# Designing a minibinder against fructose-bisphosphatase

The target is an animal fructose-bisphosphatase, an enzyme of gluconeogenesis, and the sequence used here may be just one domain of it. The site combines an exposed strand edge, a largely hydrophobic sheet face, and neighbouring helices and loops.

Target sequence: MCAGYALYGSATMVVLSLGQGVNGFMYDPAVGEFLLTERNMRIKPRGKIYSINEGYDMFWDDATREYVNNKKRPKDGTSPYGARYIGSMVADVHRTICYGGIFMYPATSEAPKGKLRLMYEGNPMAYIMEQACGAATDGHRRILVIVPENIHKKCSVFMGSKEDVADVMELYKKYSS

Starting binder, 77 residues: GDIVIRLDPDGLIVMFSDEELKELKELIKEGKDDAYVPFAKKIAKSADDDDDDDDKKEKKEKAIESILQALKKLLNS

Structure prediction before any mutation:
Amino acid sequence: MCAGYALYGSATMVVLSLGQGVNGFMYDPAVGEFLLTERNMRIKPRGKIYSINEGYDMFWDDATREYVNNKKRPKDGTSPYGARYIGSMVADVHRTICYGGIFMYPATSEAPKGKLRLMYEGNPMAYIMEQACGAATDGHRRILVIVPENIHKKCSVFMGSKEDVADVMELYKKYSS
Amino acid sequence: GDIVIRLDPDGLIVMFSDEELKELKELIKEGKDDAYVPFAKKIAKSADDDDDDDDKKEKKEKAIESILQALKKLLNS
């Protein structure tokens, strides 16, 4: 099993996992080759960044809304999280691996099954997240254990630092009981 | 089972089965630097969308070639 992504920004990056961790490569135009620039990438257990399209906040469920409110207005005296959302899943996920935090693309009342496809976006990024010592959930279970009924299956996506993802799962438990 | 997965504008997401990975490992053992170009085209072709224009198809092929070049470096290290 191999999962990866290519990211085309100010530099060209490739990130890969063969099931033994995550490695990053940067294209060097002077050499004409990809060079290994990040060996054994690991996402820290808790970040300080949340990432979600807040333009759809009126359609969020209660768990998603409470999670974001807690990061904007923490009740425990800690500092609020920063908000970052590029709007490209590859870019937002890459930032999340590098700096920690959580990327979220939840199901909403407007798209109750979610918008991201399990087979095309969810699974490969969830594989990379877990291989980098992060986590990836649909709110209720690990994305990687979801058995799709077809290739078009969509899902909610919450992925990133283990502790940030665990906080989302606790809120989904709260609103399921 | 062999799934190549794509996403657009700032990048590409991919996932290879064990069968595709085994095929690539065999090509790399043969030591031919451009042996992965036909393999990349096969993967890109299997992942075509009906609405892809020529520019999107070229970006997909280049992205897969980039991933295979990096994968070759990882497997040889």

The binder's second strand pairs with the target's backbone at Cys2, Gly4 and Ala6. Its first strand lies near target Tyr120, and its third helix covers the sheet face.

All structures and outcomes here come from computation, not measurement. Each step makes substitutions in the template, meaning the best design so far, and is compared with it.

## The first strand and the tail

Problem: Is lysine in place of Arg6 harmful or helpful to the binder?

Solution: Very helpful, according to the prediction, and this variant becomes the template. On the first strand, Arg6 only grazes target Arg117, Tyr120 and Glu121, whereas lysine settles against Tyr120 and Glu121. Binder Pro9 also gains contact with target Ser88. The charge is unchanged, so lysine's slimmer tip may simply fit better.

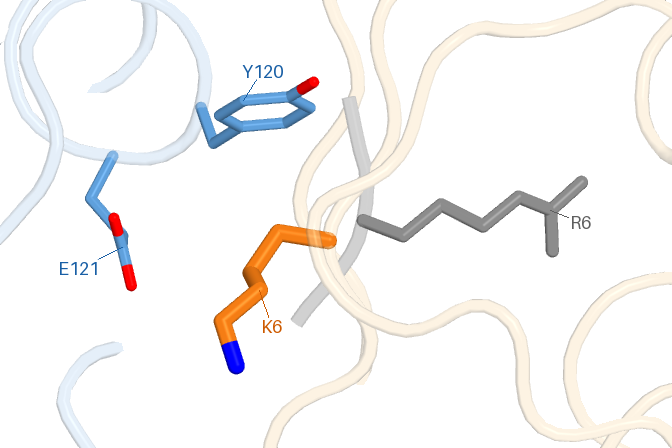
Lysine (orange) in place of Arg6 (gray), with target Tyr120 and Glu121 in blue. These views use one predicted model apiece and draw its polar contacts as dashes; the discussion ignores those that don't recur across predictions.

Problem: Is glutamine in place of Ser77 good or bad for binding?

Solution: Neither, as modelled, so the template stays. The binder's terminal serine has no lasting partner, while glutamine reaches target Arg39 with a hydrogen bond. At a chain end, such a bond may scarcely repay the cost of displacing water and restricting motion.

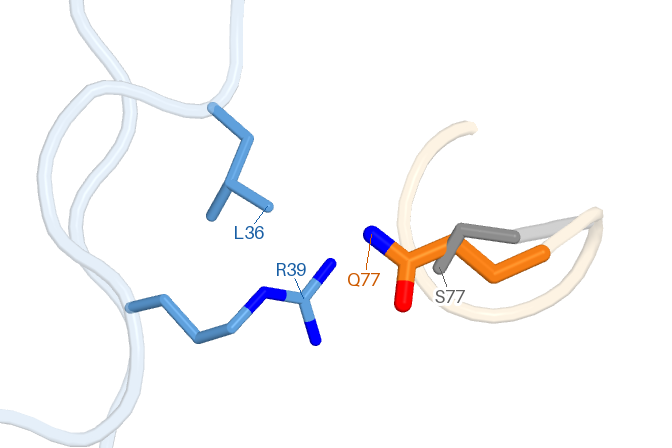
Glutamine in place of Ser77, with target Leu36 and Arg39.

## The strand edge and the sheet face

Problem: Is the binder likely to gain or lose affinity with methionine in place of Phe16?

Solution: It is predicted to lose affinity, and Phe16 stays. Both second-strand residues bond to the backbone of target Cys2 and rest against that residue. Elsewhere, binder Leu75 meets target Leu18, and binder Lys6 approaches the like-charged target Arg117. A rigid ring may serve better than a flexible chain, but the local contacts do not explain the loss.

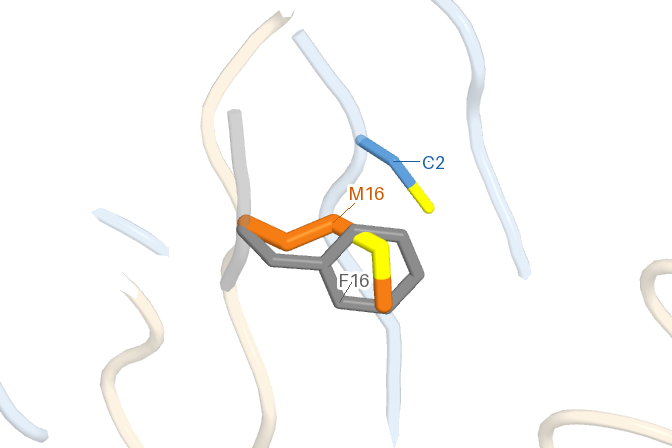
Methionine in place of Phe16, with target Cys2.

Problem: Are valine in place of Lys62 and isoleucine in place of Leu74 harmful or helpful together?

Solution: Very harmful, by prediction, and neither is kept. On the third helix, position 62 just brushes target Tyr8 either way. Ile74 retains target Leu18 and Phe25 and adds Leu16, while binder Asp48 gains a hydrogen bond to target Tyr120. These contacts leave the loss unexplained. Both newcomers branch near the backbone, which helices tend to disfavor, but neither can be singled out.

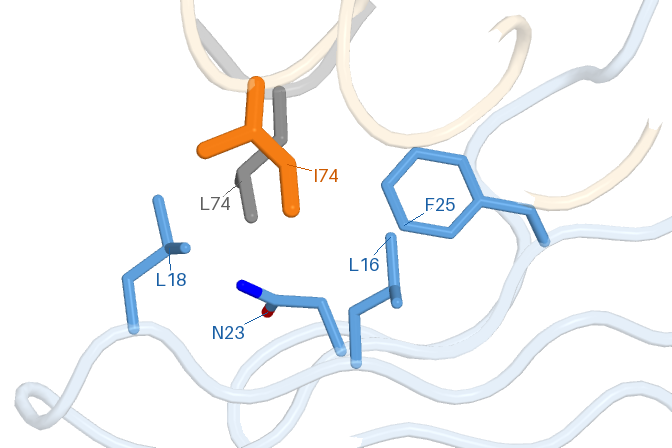
Isoleucine in place of Leu74, with target Leu16, Leu18, Asn23 and Phe25.

## Around target Tyr120, Tyr8 and Ser88

Problem: Good or bad for binding: threonine in place of Val4, with valine in place of Ile5?

Solution: Neither good nor bad in the model, and the template stands. On the first strand, Thr4 keeps valine's contact with target Tyr120, touches target Met119 and hydrogen-bonds to its backbone. Binder position 5 only skims Tyr120 before and after. The effects could be small, or could cancel.

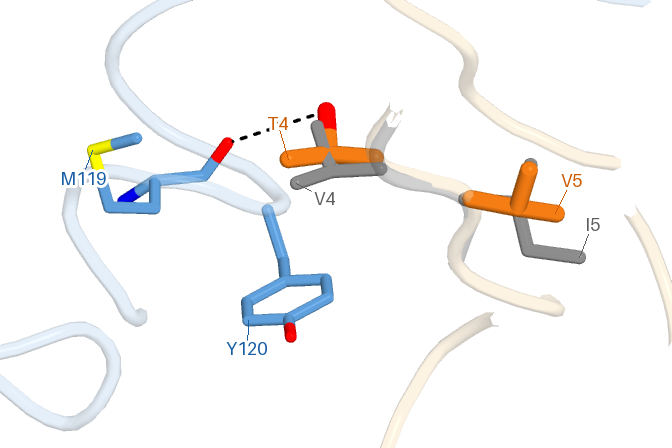
Threonine in place of Val4 and valine in place of Ile5, with target Met119 and Tyr120.

Problem: Would aspartate in place of Ala63 raise or lower the binder's affinity?

Solution: A large loss is predicted, so alanine stays. This third-helix residue lies against target Tyr8, and aspartate keeps that contact while adding a hydrogen bond. Binder Lys6 gains a salt bridge to target Glu121 but nears target Arg117, and binder Asp8 loses its bond to the backbone of target Val90. Stripping water from a carboxylate at position 63 probably costs more than the new bonds return.

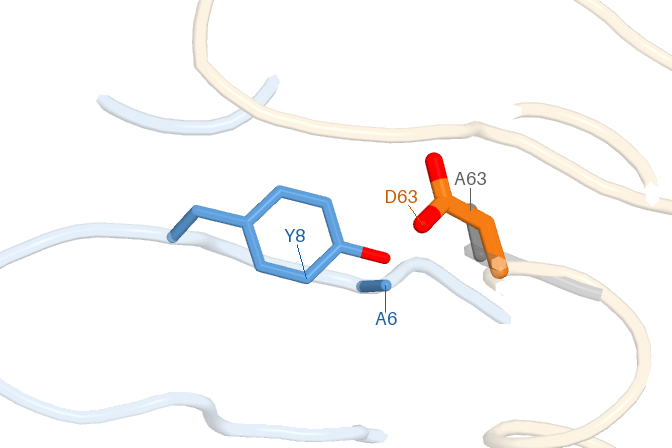
Aspartate in place of Ala63, with target Ala6 and Tyr8.

Problem: Is tryptophan in place of Asp8, with methionine in place of Phe16, harmful or helpful?

Solution: The prediction is very harmful, and both are dropped. First-strand Asp8 hydrogen-bonds to target Ser88 and the backbone of Met89 and Val90. Tryptophan trades these bonds for packing against target Met89, Val90 and Glu121, while Met16 keeps its contacts with target Cys2. Methionine alone costs less, suggesting that tryptophan adds damage by removing a polar anchor.

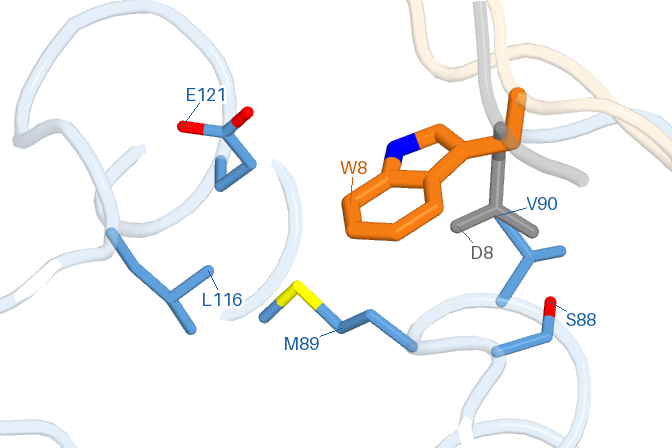
Tryptophan in place of Asp8, with target Ser88, Met89, Val90 and Glu121.

Problem: Good or bad for binding: valine in place of Ile5, plus aspartate in place of Ala63?

Solution: Very bad, as computed, and the template is unchanged. Val5 remains at the fringe of target Tyr120, and Asp63 again adds a hydrogen bond to target Tyr8. Aspartate alone gives a large loss, so it is the likely cause.

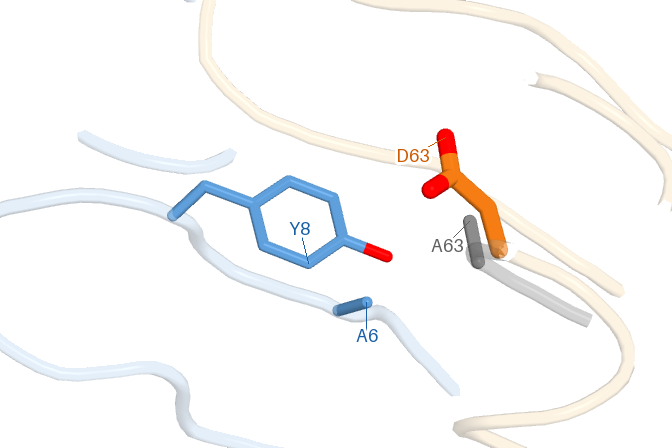
Aspartate in place of Ala63, beside target Ala6 and Tyr8.

Problem: Is affinity likely to rise or fall with threonine in place of Val4 and arginine in place of Gln69?

Solution: It is predicted to rise, and both substitutions join Lys6 in the template. Thr4 stays against target Tyr120, and its hydroxyl offers what valine cannot, a hydrogen bond to the backbone of target Met119. On the third helix, Arg69 rests on target Phe34 as glutamine does. Binder Leu21 also gains target Met1. Thr4 with Val5 is neutral, hinting that arginine matters, but neither substitution is tested alone.

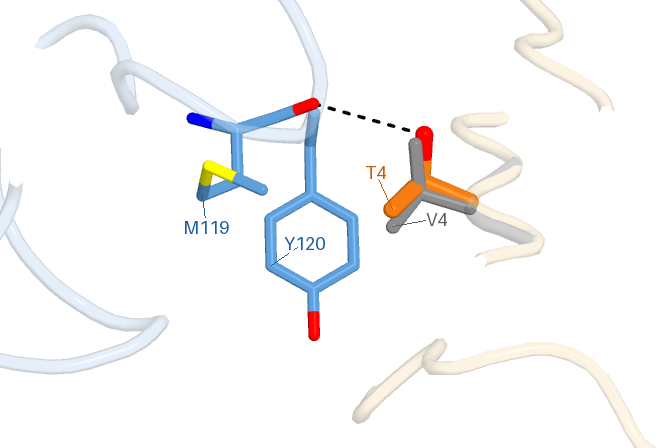
Threonine in place of Val4, with target Met119 and Tyr120.

Problem: Does glutamate in place of Lys22, with aspartate in place of Ala63, harm or help?

Solution: It harms predicted binding greatly, and the pair is discarded. Position 22, on the first helix, makes no persistent target contact in either form. In this template Ala63 both touches target Tyr8 and makes a backbone hydrogen bond to it. Aspartate bonds through its side chain instead, and binder Leu21 loses target Met1 and Cys2. Asp63 is again the main suspect.

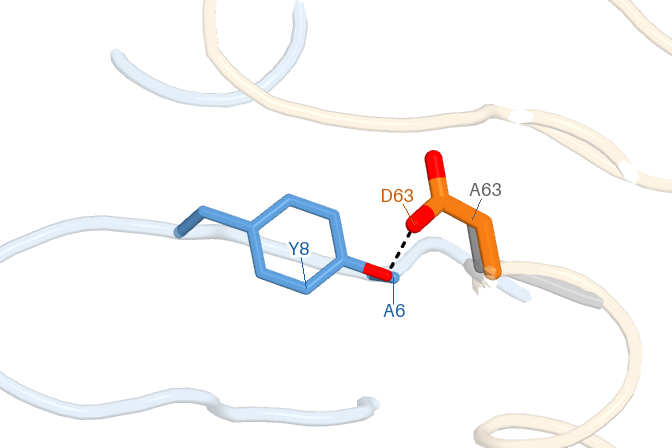
Aspartate in place of Ala63, near target Ala6 and Tyr8.

Problem: Is tyrosine in place of Asp8 good or bad for binding?

Solution: Bad, the model indicates, so Asp8 remains. Tyrosine leans on target Met89 and Val90 and hydrogen-bonds to Glu121, but gives up aspartate's bonds to Ser88 and the Met89 backbone. As with tryptophan, a bulky ring seems a poor exchange for a small carboxylate, which suits the backbone amides exposed where a helix begins.

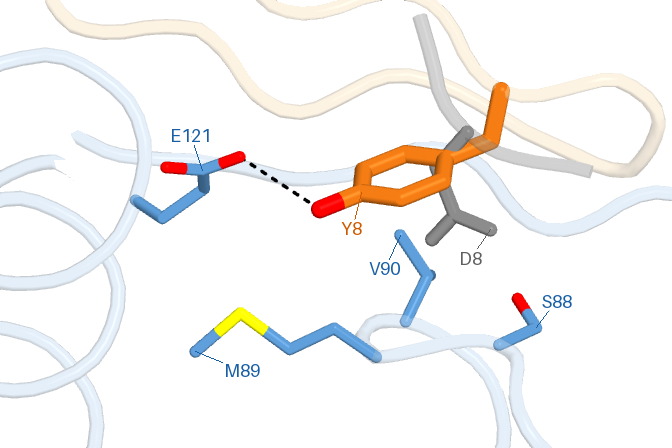
Tyrosine in place of Asp8, with target Ser88, Met89, Val90 and Glu121.

## Along the third helix

Problem: Would the binder gain or lose affinity with aspartate in place of Ala63 and valine in place of Ile67?

Solution: It is expected to lose a great deal, and neither is adopted. Asp63 again replaces the backbone bond to target Tyr8 with a side-chain bond. Ile67 sits against target Tyr5, Ala6 and Val14, whereas the shorter valine hardly reaches Ala6, Val14 and Leu16. Looser packing may contribute, though Asp63 could explain the whole result.

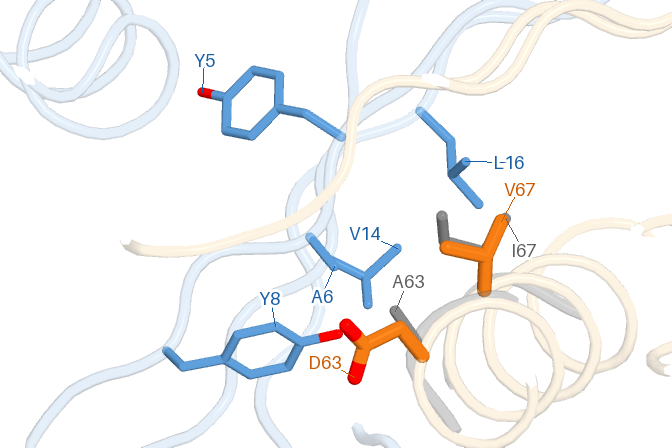
Valine in place of Ile67 and aspartate in place of Ala63, with target Tyr5, Ala6, Tyr8 and Val14.

Problem: Is tyrosine in place of Leu74 harmful or helpful?

Solution: Harmful, by prediction, and leucine is retained. Leucine nestles among target Leu16, Leu18, Asn23 and Phe25, while tyrosine keeps only Leu18 and Phe25. Its long, flat, polar-tipped side chain probably matches this mostly hydrophobic patch less well.

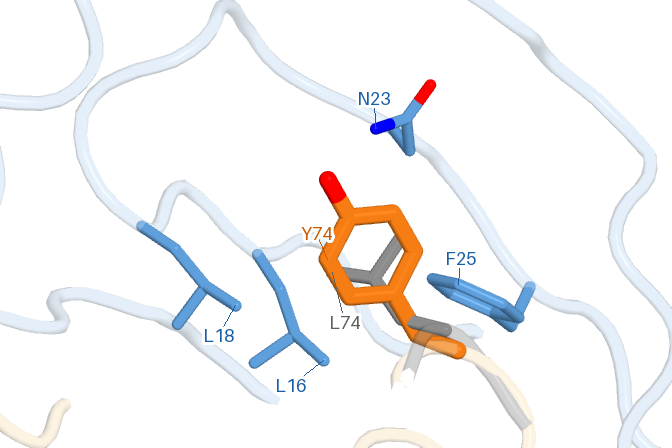
Tyrosine in place of Leu74, with target Leu16, Leu18, Asn23 and Phe25.

## Target Ala6, Tyr8 and their surroundings

Problem: Good or bad for binding: isoleucine in place of Leu12, with valine in place of Leu27?

Solution: Bad, as modelled, and the template holds. On the second strand, Ile12 keeps the backbone pairing with target Ala6 and adds packing there. First-helix position 27 has no stable target contact either way. Binder Ala63 loses its backbone bond to target Tyr8, and binder Leu21 loses target Met1. This step cannot apportion the blame.

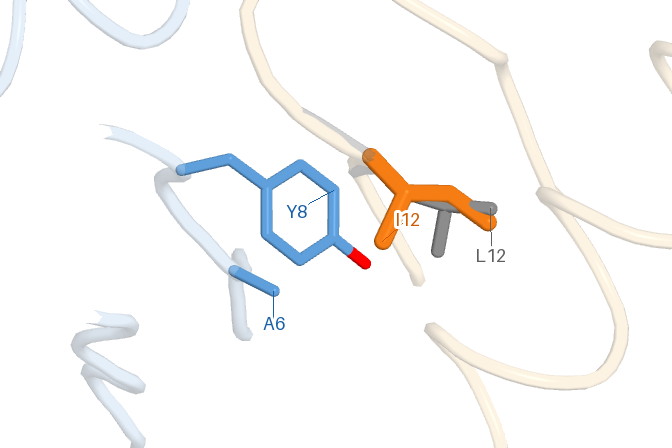
Isoleucine in place of Leu12, with target Ala6 and Tyr8.

Problem: Is affinity likely to rise or fall with only isoleucine in place of Leu12?

Solution: It is predicted to fall, so Leu12 stays. Isoleucine again adds contact with target Ala6, but binder Ala63 loses both its bond and its packing with target Tyr8. This substitution is therefore enough for a loss, perhaps because branching near the backbone nudges the third helix away.

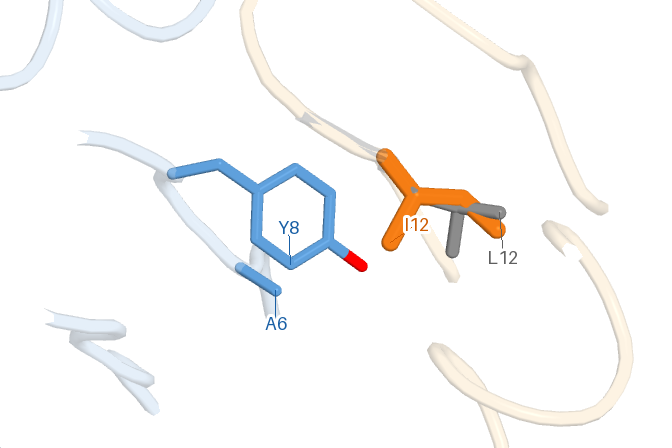
Isoleucine in place of Leu12, beside target Ala6 and Tyr8.

Problem: Are tyrosine in place of Asp8 and aspartate in place of Ala63 harmful or helpful in combination?

Solution: Very harmful in the prediction, and both are left out. The new tyrosine bonds to target Glu121 instead of Ser88 and Met89, while Asp63 trades the backbone bond to target Tyr8 for a side-chain one. Each is unfavorable alone, and there is no sign that they compensate for one another.

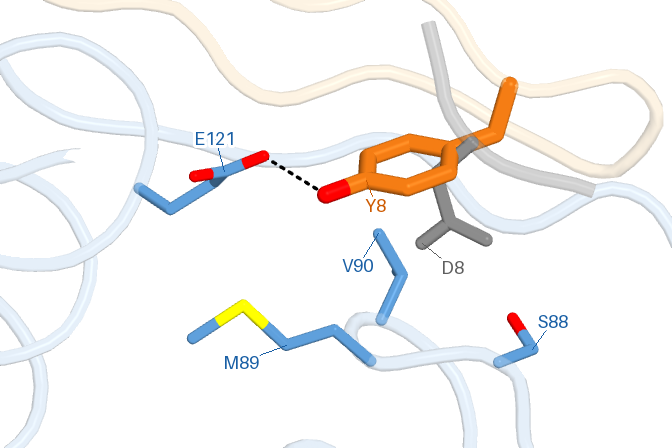
Tyrosine in place of Asp8, near target Ser88, Met89, Val90 and Glu121.

Problem: Good or bad for binding: aspartate in place of Ala63, with threonine in place of Ser66?

Solution: Very bad, as computed, and the template stays. Third-helix position 66 touches target Phe34 with either side chain, and Asp63 makes the same exchange of bonds at target Tyr8. Binder Ile13 loses target Glu121, and binder Leu21 loses target Met1 and Cys2. Every Asp63 variant fares far worse, so little can be inferred about threonine.

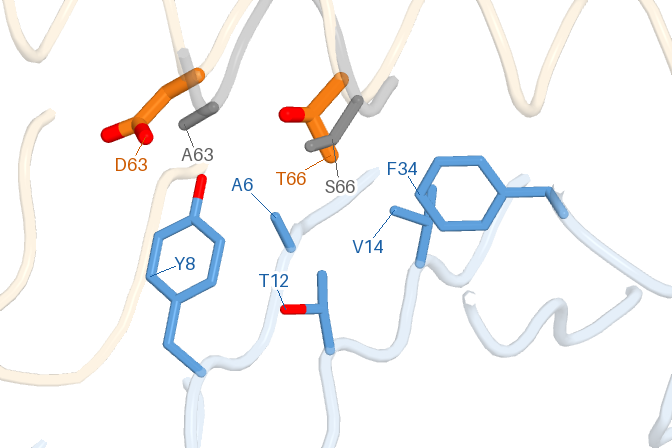
Threonine in place of Ser66 and aspartate in place of Ala63, with target Tyr8, Thr12, Val14 and Phe34.

## The whole interface

The best design carries lysine in place of Arg6, threonine in place of Val4 and arginine in place of Gln69. It is predicted to bind far better than the start, with a confidently modelled interface.

Final sequence: GDITIKLDPDGLIVMFSDEELKELKELIKEGKDDAYVPFAKKIAKSADDDDDDDDKKEKKEKAIESILRALKKLLNS

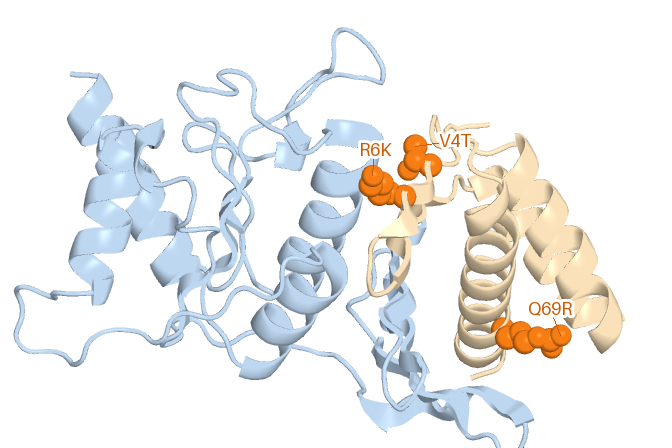
The final complex, with the target pale blue, the binder pale orange and the changed side chains as orange spheres.

The predictions favor a binder that extends the target's sheet through the backbones of binder Asp10, Leu12, Val14 and Phe16, with hydrophobic Ile13 and Met15 against the target's helices. On the first strand, they favor lysine at 6 beside target Tyr120 and Glu121, and a small hydrogen-bonding aspartate at 8 beside target Ser88. Binder Thr4 and Arg69 are supported as a pair. On the third helix, they favor small, uncharged Ala63 against target Tyr8, with aliphatic Ile67, Ala70, Leu71 and Leu74 covering the sheet face.

They argue most consistently against aspartate at binder position 63, and also against aromatic rings at 8, isoleucine at 12, methionine at 16, tyrosine at 74, and Val62 combined with Ile74. In these models, an added contact is no reason to keep a substitution that disturbs the fit around it.